Nanobody design against a RapZ C-terminal domain

The target was a bacterial RapZ C-terminal domain-containing protein. Its site comprised a strand edge, the adjoining loops and a helical surface.

Target sequence: MNVKILSFGFKNGIPPEADLVLDVRFMPNPYYEPQLRPLDGRDPAVSAFVLDRPEARAFLDQTLGYLGFLVPWHESGGRLQLTVALGCTGGRHRSVAVAEALHRRLLGEGWKAHLSHRDLS

Starting nanobody: QVQLQESGGGLVQAGGSLRLSCAASGSSSSIDQNGWYRQAPGKQRELLASIDSTDSTLYADSVKDRFTISRDNAKNTVYLQINSLKPEDTAVYYCNSLRYLYIFFLLAYWGQGTQVTVSS

This is the structural model for those sequences.
Amino acid sequence: MNVKILSFGFKNGIPPEADLVLDVRFMPNPYYEPQLRPLDGRDPAVSAFVLDRPEARAFLDQTLGYLGFLVPWHESGGRLQLTVALGCTGGRHRSVAVAEALHRRLLGEGWKAHLSHRDLS
Amino acid sequence: QVQLQESGGGLVQAGGSLRLSCAASGSSSSIDQNGWYRQAPGKQRELLASIDSTDSTLYADSVKDRFTISRDNAKNTVYLQINSLKPEDTAVYYCNSLRYLYIFFLLAYWGQGTQVTVSS
Repeated sequence: MNVKILSFGFKNGIPPEADLVLDVRFMPNPYYEPQLRPLDGRDPAVSAFVLDRPEARAFLDQTLGYLGFLVPWHESGGRLQLTVALGCTGGRHRSVAVAEALHRRLLGEGWKAHLSHRDLS
Repeated sequence: QVQLQESGGGLVQAGGSLRLSCAASGSSSSIDQNGWYRQAPGKQRELLASIDSTDSTLYADSVKDRFTISRDNAKNTVYLQINSLKPEDTAVYYCNSLRYLYIFFLLAYWGQGTQVTVSS
């Protein structure tokens, strides 16, 4: 089964194809850092700002644990794809950084996973 | 499970108004956010308006000043007042609800949609 990781901004609406919606707006917002604002969550500086925190590690660990429980149930039902959408306000910083990290973790554990950033332009 | 039912759509002349309703039913905890979306043929579903549990609202720029979202918690109903309608507003209108299942995990529920057709 494929796990599609999708980043988005709540201001642009949740993706209707999402099976799971994860809200990462509780994480510190790089938008208020002038040097980070023009960048996006793929930039190492933005990624470090968002991810180098205990709450980000806990989020990723819990999300992986939940997917490890959920995916086998969907696979046994014949499902071919599960879409996990991660949202922040604008869809440029936090959701992108976290989606990149989640995707890397899933690939590192041998999962079939694909990444898309809906609201990056 | 939460079930959402839209109503209030129909055919209306340009410049007219409609009030869309979204009634929620089923066993659930409180709703954390409600939204109204639309989807025209061949286009992606787009957010029009949202309202959270504190009555804080967000509107798409394309409908700002013409559309108003509101809710009645006693009736578990969310409304969208759509004024000064144009032929470009012709679409299927969907409501959705977001509820936290766990810490940061949201469940999204969608209605079946109601058609709004604006004649010139």

Numbering runs sequentially along each chain, without an antibody scheme. All structures and binding outcomes are predictions, with no affinity measurements behind them.

In the starting design, which was the first reference, the binder's framework lay against the target loop spanning Asn12 to Pro16. Its CDR3 ran along the target strand, making backbone hydrogen bonds to Val21 and Asp23.

Trial 1. The binder bearing p.Asp32Tyr outperformed the reference in predicted binding. In CDR1, Asp32 had made no steady contact, whereas tyrosine hydrogen-bonded to target Asp23 and Arg25, probably helped by its longer reach and lack of negative charge. CDR3 contacts shifted too: binder Tyr100 lost its bond to target Asp23, while Leu101 gained target Tyr66. This design became the reference.

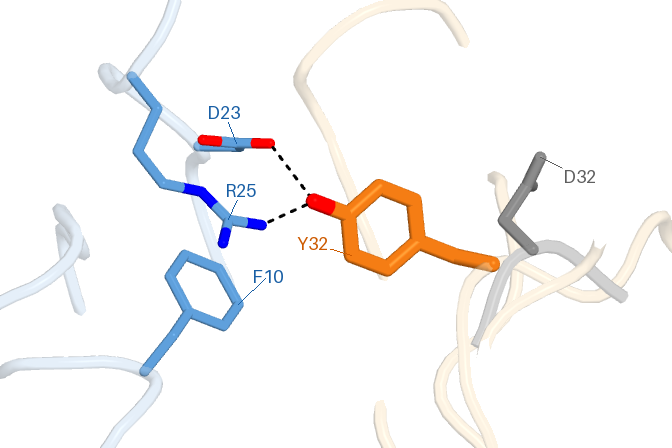
Binder p.Asp32Tyr near target Phe10, Asp23 and Arg25, with the old side chain gray, the new one orange and target residues blue. These views use one predicted model apiece and draw its polar contacts as dashes; the discussion ignores those that don't recur across predictions.

Trial 2. With p.Phe104Leu in CDR3, the binder's modelled hold loosened. Leucine kept the backbone bond to target Asp23 and the contact with Phe26, and added Phe59, so the contacts did not explain the decline. Phe104 was retained.

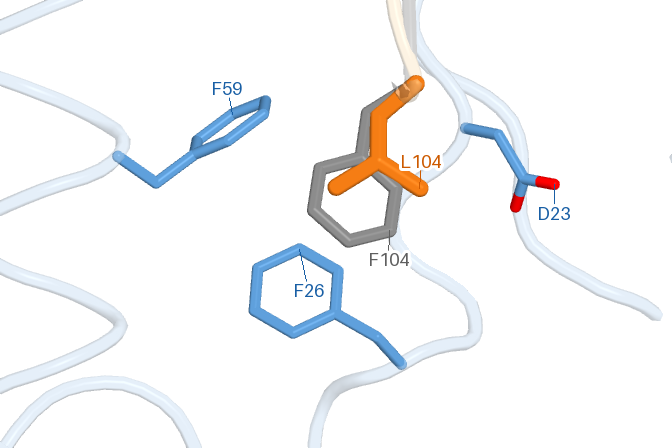
Binder p.Phe104Leu near target Asp23, Phe26 and Phe59.

Trial 3. The pair p.Leu101Val/p.Phe105Val was predicted to be affinity-reducing and was dropped. Val101 fell short of target Tyr66. Val105 still met target Leu20, Leu22 and Tyr66, but lost Phe59 and Thr63. Binder Phe104 gained target Phe59 but lost its backbone bond to Asp23. Either shortened side chain could have contributed.

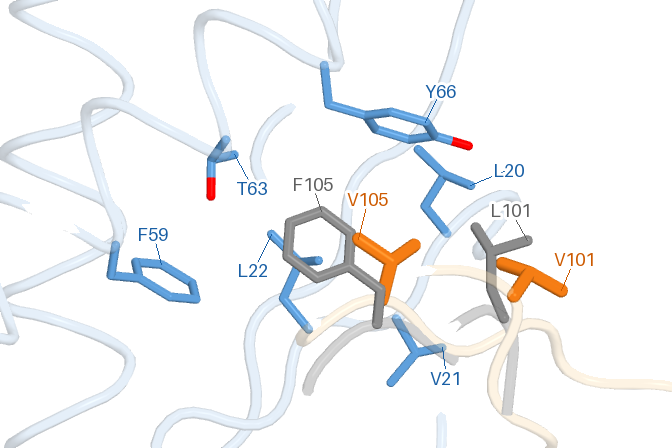
Binder p.Leu101Val/p.Phe105Val near target Leu20, Leu22, Phe59, Thr63 and Tyr66.

Trial 4. Applied to the reference, p.Tyr102Val/p.Phe104Val was predicted to be highly detrimental. Binder Tyr102 had rested against target Tyr66, and valine lost that contact. Val104 kept the old contacts and added target Phe59. The missing aromatic pairing was a plausible cause, though it was not isolated. Neither mutation was kept.

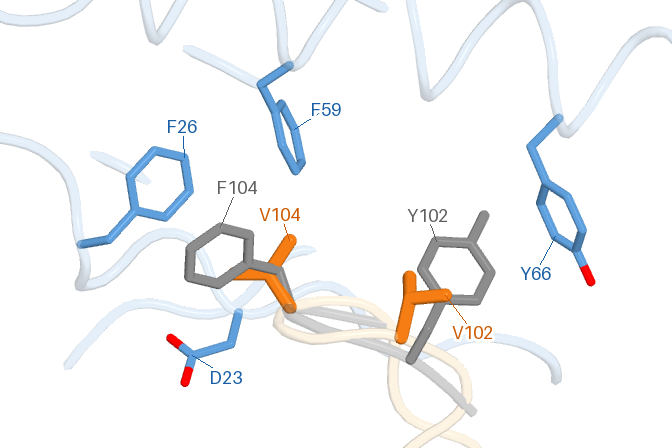
Binder p.Tyr102Val/p.Phe104Val near target Asp23, Phe26, Phe59 and Tyr66.

Trial 5. According to the structural model, p.Phe104Leu/p.Phe105Asp greatly decreased binding, and the binder could not be placed reliably. Leu104 alone had cost less, which pointed to Asp105: it probably put a charge into the largely hydrophobic patch around target Leu20 and Leu22. The reference stood.

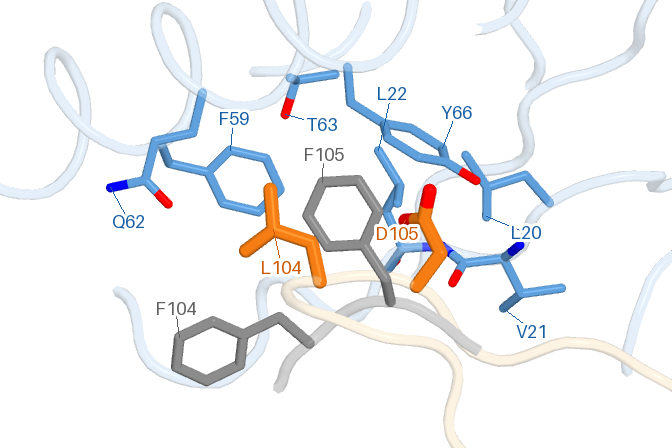
Binder p.Phe104Leu/p.Phe105Asp laid onto the reference pose, near target Leu20, Leu22, Phe59 and Tyr66.

Trial 6. The binder bearing p.Leu101Ala/p.Phe104Leu/p.Leu106Val fell far below the reference in predicted binding and was discarded. Ala101 lost target Tyr66, and Leu104 exchanged target Asp23 and Phe26 for Phe59. Val106 still bonded to and touched target Val21, but binder Leu98 lost Val21 and Tyr32 lost Arg25. These scattered losses could not be assigned to one mutation.

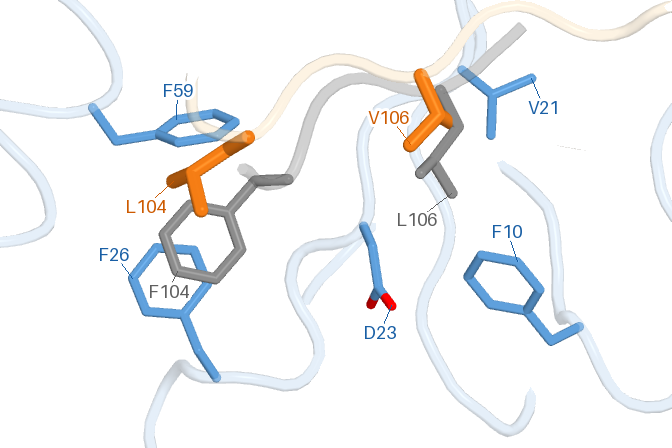
Binder p.Phe104Leu/p.Leu106Val near target Val21, Asp23, Phe26 and Phe59.

Trial 7. With p.Phe105Leu, the modelled hold loosened sharply. Leucine reached target Leu20, Leu22 and Tyr66 but not Phe59 or Thr63, although binder Phe104 picked up Phe59. In this version of the loop, leucine apparently fitted the patch less well than the ring, which was retained.

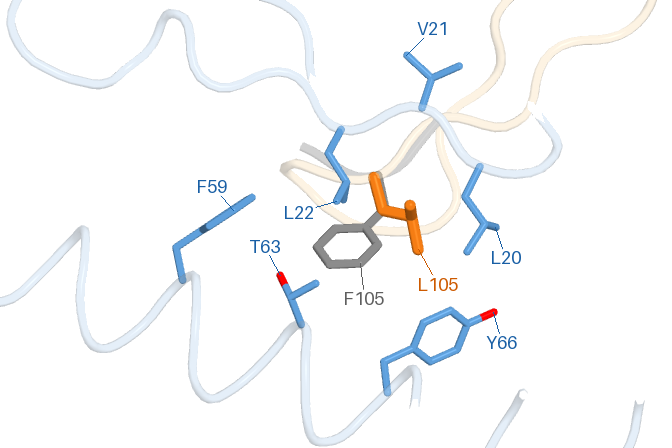
Binder p.Phe105Leu near target Leu20, Leu22, Phe59, Thr63 and Tyr66.

Trial 8. The mutation p.Leu101Ile was predicted to be roughly affinity-neutral. Isoleucine preserved the contact with target Tyr66 that the shorter valine and alanine had lacked, suggesting that reach mattered more than branching. Binder Leu47 lost target Asn12 at little apparent cost. Leu101 stayed.

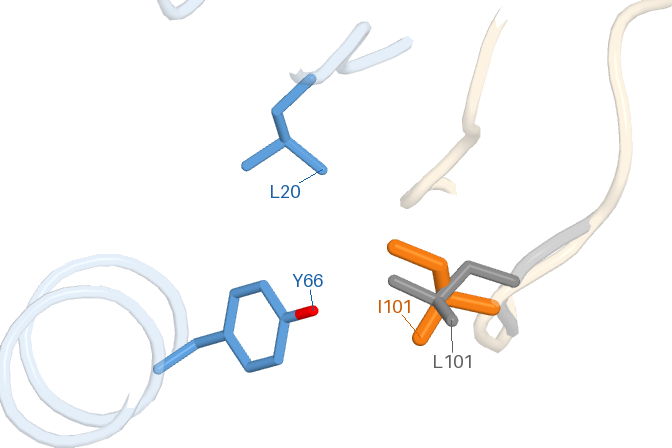
Binder p.Leu101Ile near target Leu20 and Tyr66.

Trial 9. Applied to the reference, p.Phe104Arg was predicted to be about neutral and was not adopted. Arginine lay against target Phe26 and Phe59, presumably using its long stem or flat charged tip. The backbone bond to target Asp23 disappeared, as did binder Tyr32's bond to Arg25, so neither seemed indispensable.

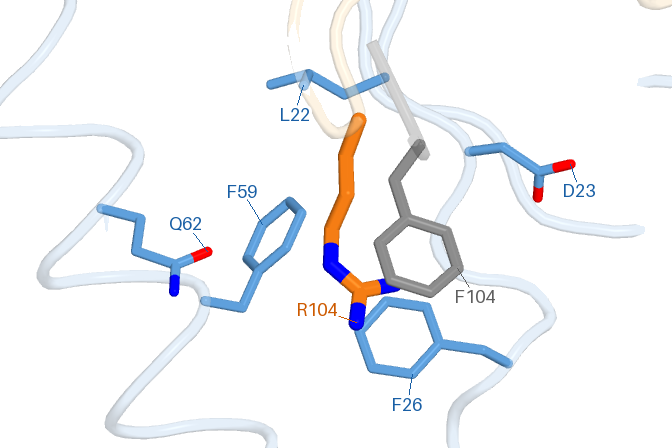
Binder p.Phe104Arg near target Asp23, Phe26 and Phe59.

Trial 10. According to the model, p.Tyr32Asp/p.Phe104Tyr decreased binding. Tyr104 added contact with target Phe59 and a hydrogen bond to Gln62. Restoring Asp32, however, removed the bonds to target Asp23 and Arg25 and largely brought back the starting CDR3 contacts. Given trial 1, the reversion was the likelier cause. The reference was unchanged.

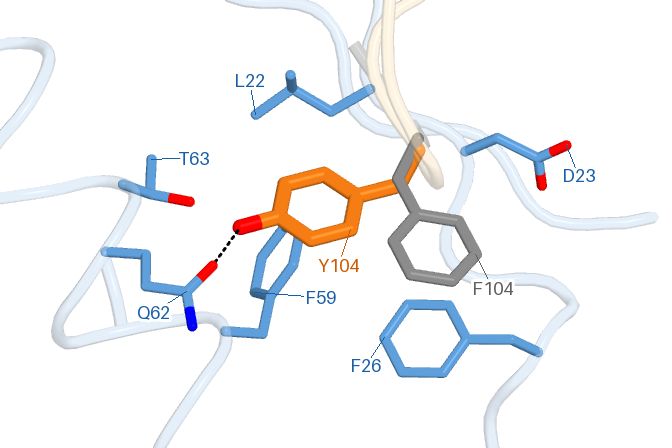
Binder p.Phe104Tyr near target Asp23, Phe26, Phe59 and Gln62.

Trial 11. The binder bearing p.Phe104Met underperformed the reference in the prediction and was set aside. Like leucine, methionine kept target Asp23 and Phe26 and added Phe59, while binder Tyr32 gained target Phe10. Again, the contacts offered no explanation.

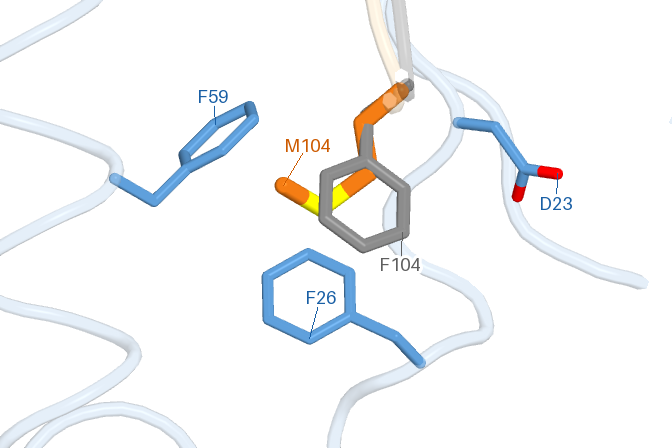
Binder p.Phe104Met near target Asp23, Phe26 and Phe59.

Trial 12. With p.Tyr102His/p.Phe104Asn/p.Leu106Pro, the modelled hold weakened drastically, leaving no dependable pose. Proline lacks an amide hydrogen and may have broken the backbone pairing between binder Leu106 and target Val21. The rings that had met target Tyr66 and Phe26 changed too, so the cause remained uncertain. None was kept.

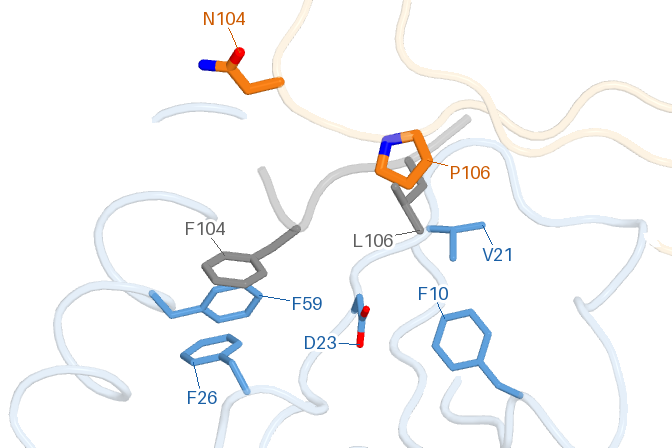
Binder p.Phe104Asn/p.Leu106Pro laid onto the reference pose, near target Val21, Asp23 and Phe26.

Trial 13. The pair p.Leu98Ile/p.Phe104Leu was predicted to be strongly affinity-reducing, with no trustworthy placement, and was rejected. Binder Leu98 had bridged target Ile14 and Val21. Since Leu104 alone was milder, isoleucine's branch near the backbone may have suited that space poorly.

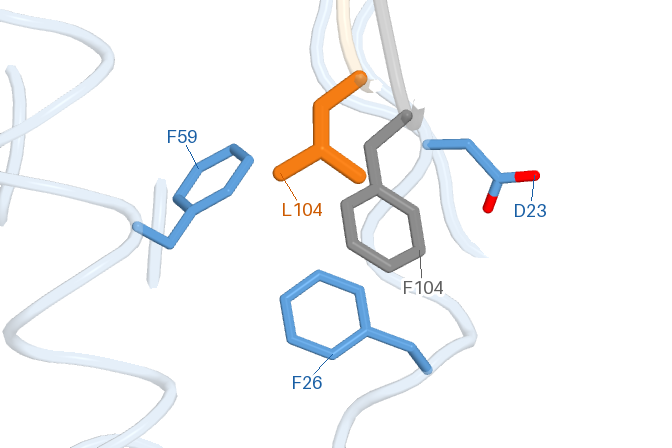
Binder p.Phe104Leu near target Asp23, Phe26 and Phe59.

Trial 14. Applied to the reference, p.Phe105Leu/p.Leu107Thr was predicted to be highly detrimental, and the binding position became uncertain. Binder Leu107 had only grazed target Asp19 and Leu20. Leu105 was already very costly alone, so threonine's share was unclear. Both were dropped.

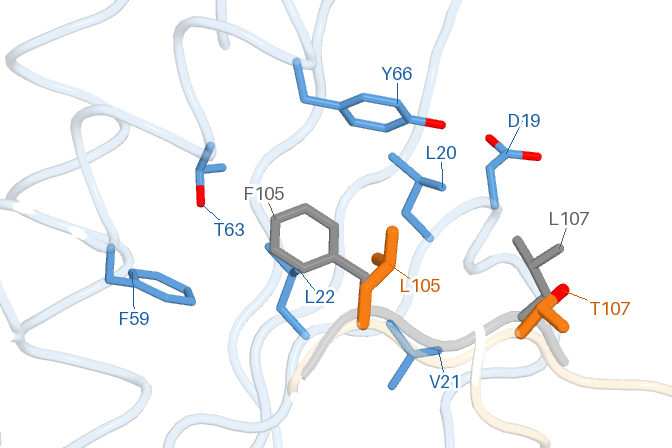
Binder p.Phe105Leu/p.Leu107Thr near target Asp19, Leu20, Leu22 and Tyr66.

Trial 15. According to the model, p.Phe104Asn/p.Phe105Ile/p.Ala108Pro increased binding. Ala108 had only brushed the target, whereas proline settled against its Asp19 and Val21 and may have stiffened the loop. Asn104 traded target Asp23 and Phe26 for Phe59. Ile105 made the same contacts as the earlier leucine and valine, so losing the ring was tolerable in this combination. No mutation could be credited alone, and all three entered the reference.

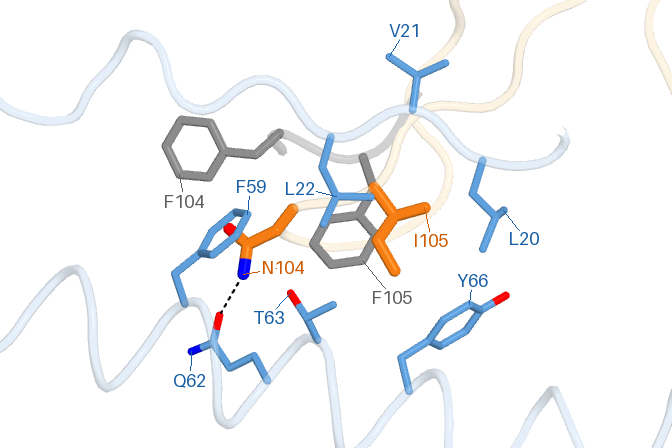
Binder p.Phe104Asn/p.Phe105Ile near target Leu20, Leu22, Phe59 and Tyr66.

Trial 16. The binder bearing p.Tyr100Ser/p.Ile103Pro outperformed the new reference in predicted binding, and both mutations were carried forward. Position 100 had no steady contact before or after, and position 103 went from skimming target Gln62 to skimming Phe59. Binder Asn104 gained a hydrogen bond to the target's Asp23 backbone and Trp110 gained target Ile14, while Ile105 lost target Tyr66. The benefit probably came indirectly, through loop shape.

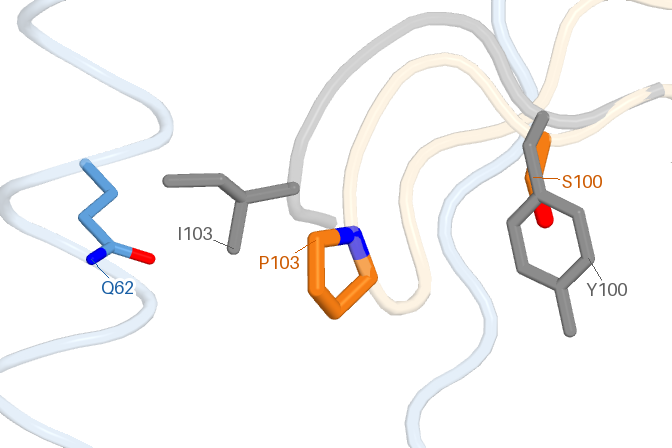
Binder p.Tyr100Ser/p.Ile103Pro near target Gln62.

Trial 17. With p.Leu107Pro, the modelled hold loosened severely and no reliable pose emerged. Leucine's light touch on target Asp19 and Leu20 hardly explained so large a loss. More likely, proline distorted the backbone beside binder Leu106, which paired with target Val21. Leu107 was retained.

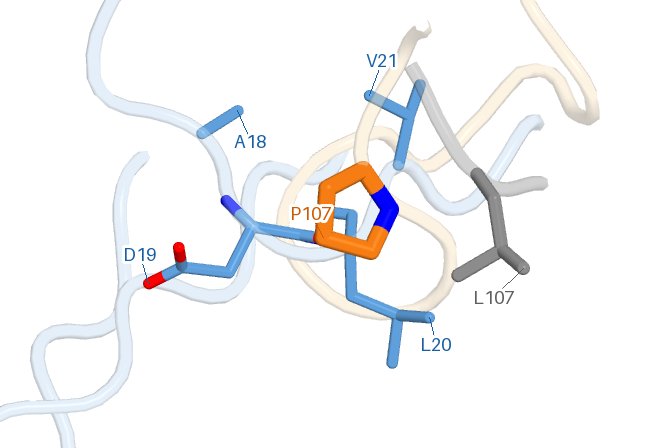
Binder p.Leu107Pro laid onto the reference pose, near target Ala18, Asp19, Leu20 and Val21.

The best design overall came from trial 16 and carried p.Asp32Tyr/p.Tyr100Ser/p.Ile103Pro/p.Phe104Asn/p.Phe105Ile/p.Ala108Pro. It was predicted to bind far better than the start, with a confidently modelled interface.

Final sequence: QVQLQESGGGLVQAGGSLRLSCAASGSSSSIYQNGWYRQAPGKQRELLASIDSTDSTLYADSVKDRFTISRDNAKNTVYLQINSLKPEDTAVYYCNSLRSLYPNILLPYWGQGTQVTVSS

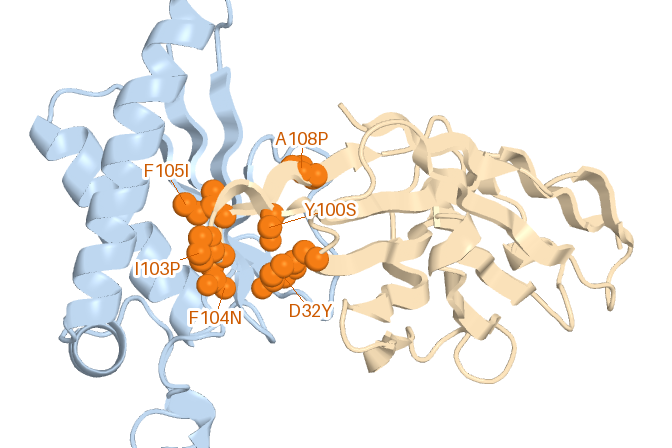
The final complex, with the target pale blue, the binder pale orange and side chains differing from the start as orange spheres.

The predictions favored a CDR3 paired with the target strand, through backbone bonds from binder Leu106 to Val21 and from Asn104 to Asp23. Around this core, they favored binder Tyr32 bonding to target Asp23, Leu98 between target Ile14 and Val21, and leucine or isoleucine at 101 with Tyr102 against target Tyr66. Binder position 105 suited a hydrophobic side chain over target Leu20 and Leu22: phenylalanine in the original loop, or isoleucine alongside Asn104 and Pro108. Framework residues Tyr37, Arg45, Leu47 and Trp110, with CDR2 Leu58, covered the target loop from Lys11 to Pro16 and were never varied.

The predictions disfavored leucine or methionine at binder position 104 and leucine at 105 in the original loop, as well as proline at 107. Evidence from combined mutations also argued against aspartate at 105, isoleucine at 98, small side chains at 101 or 102, and proline at 106. Prolines featured in improved designs only at 103 and 108, flanking the paired stretch of CDR3.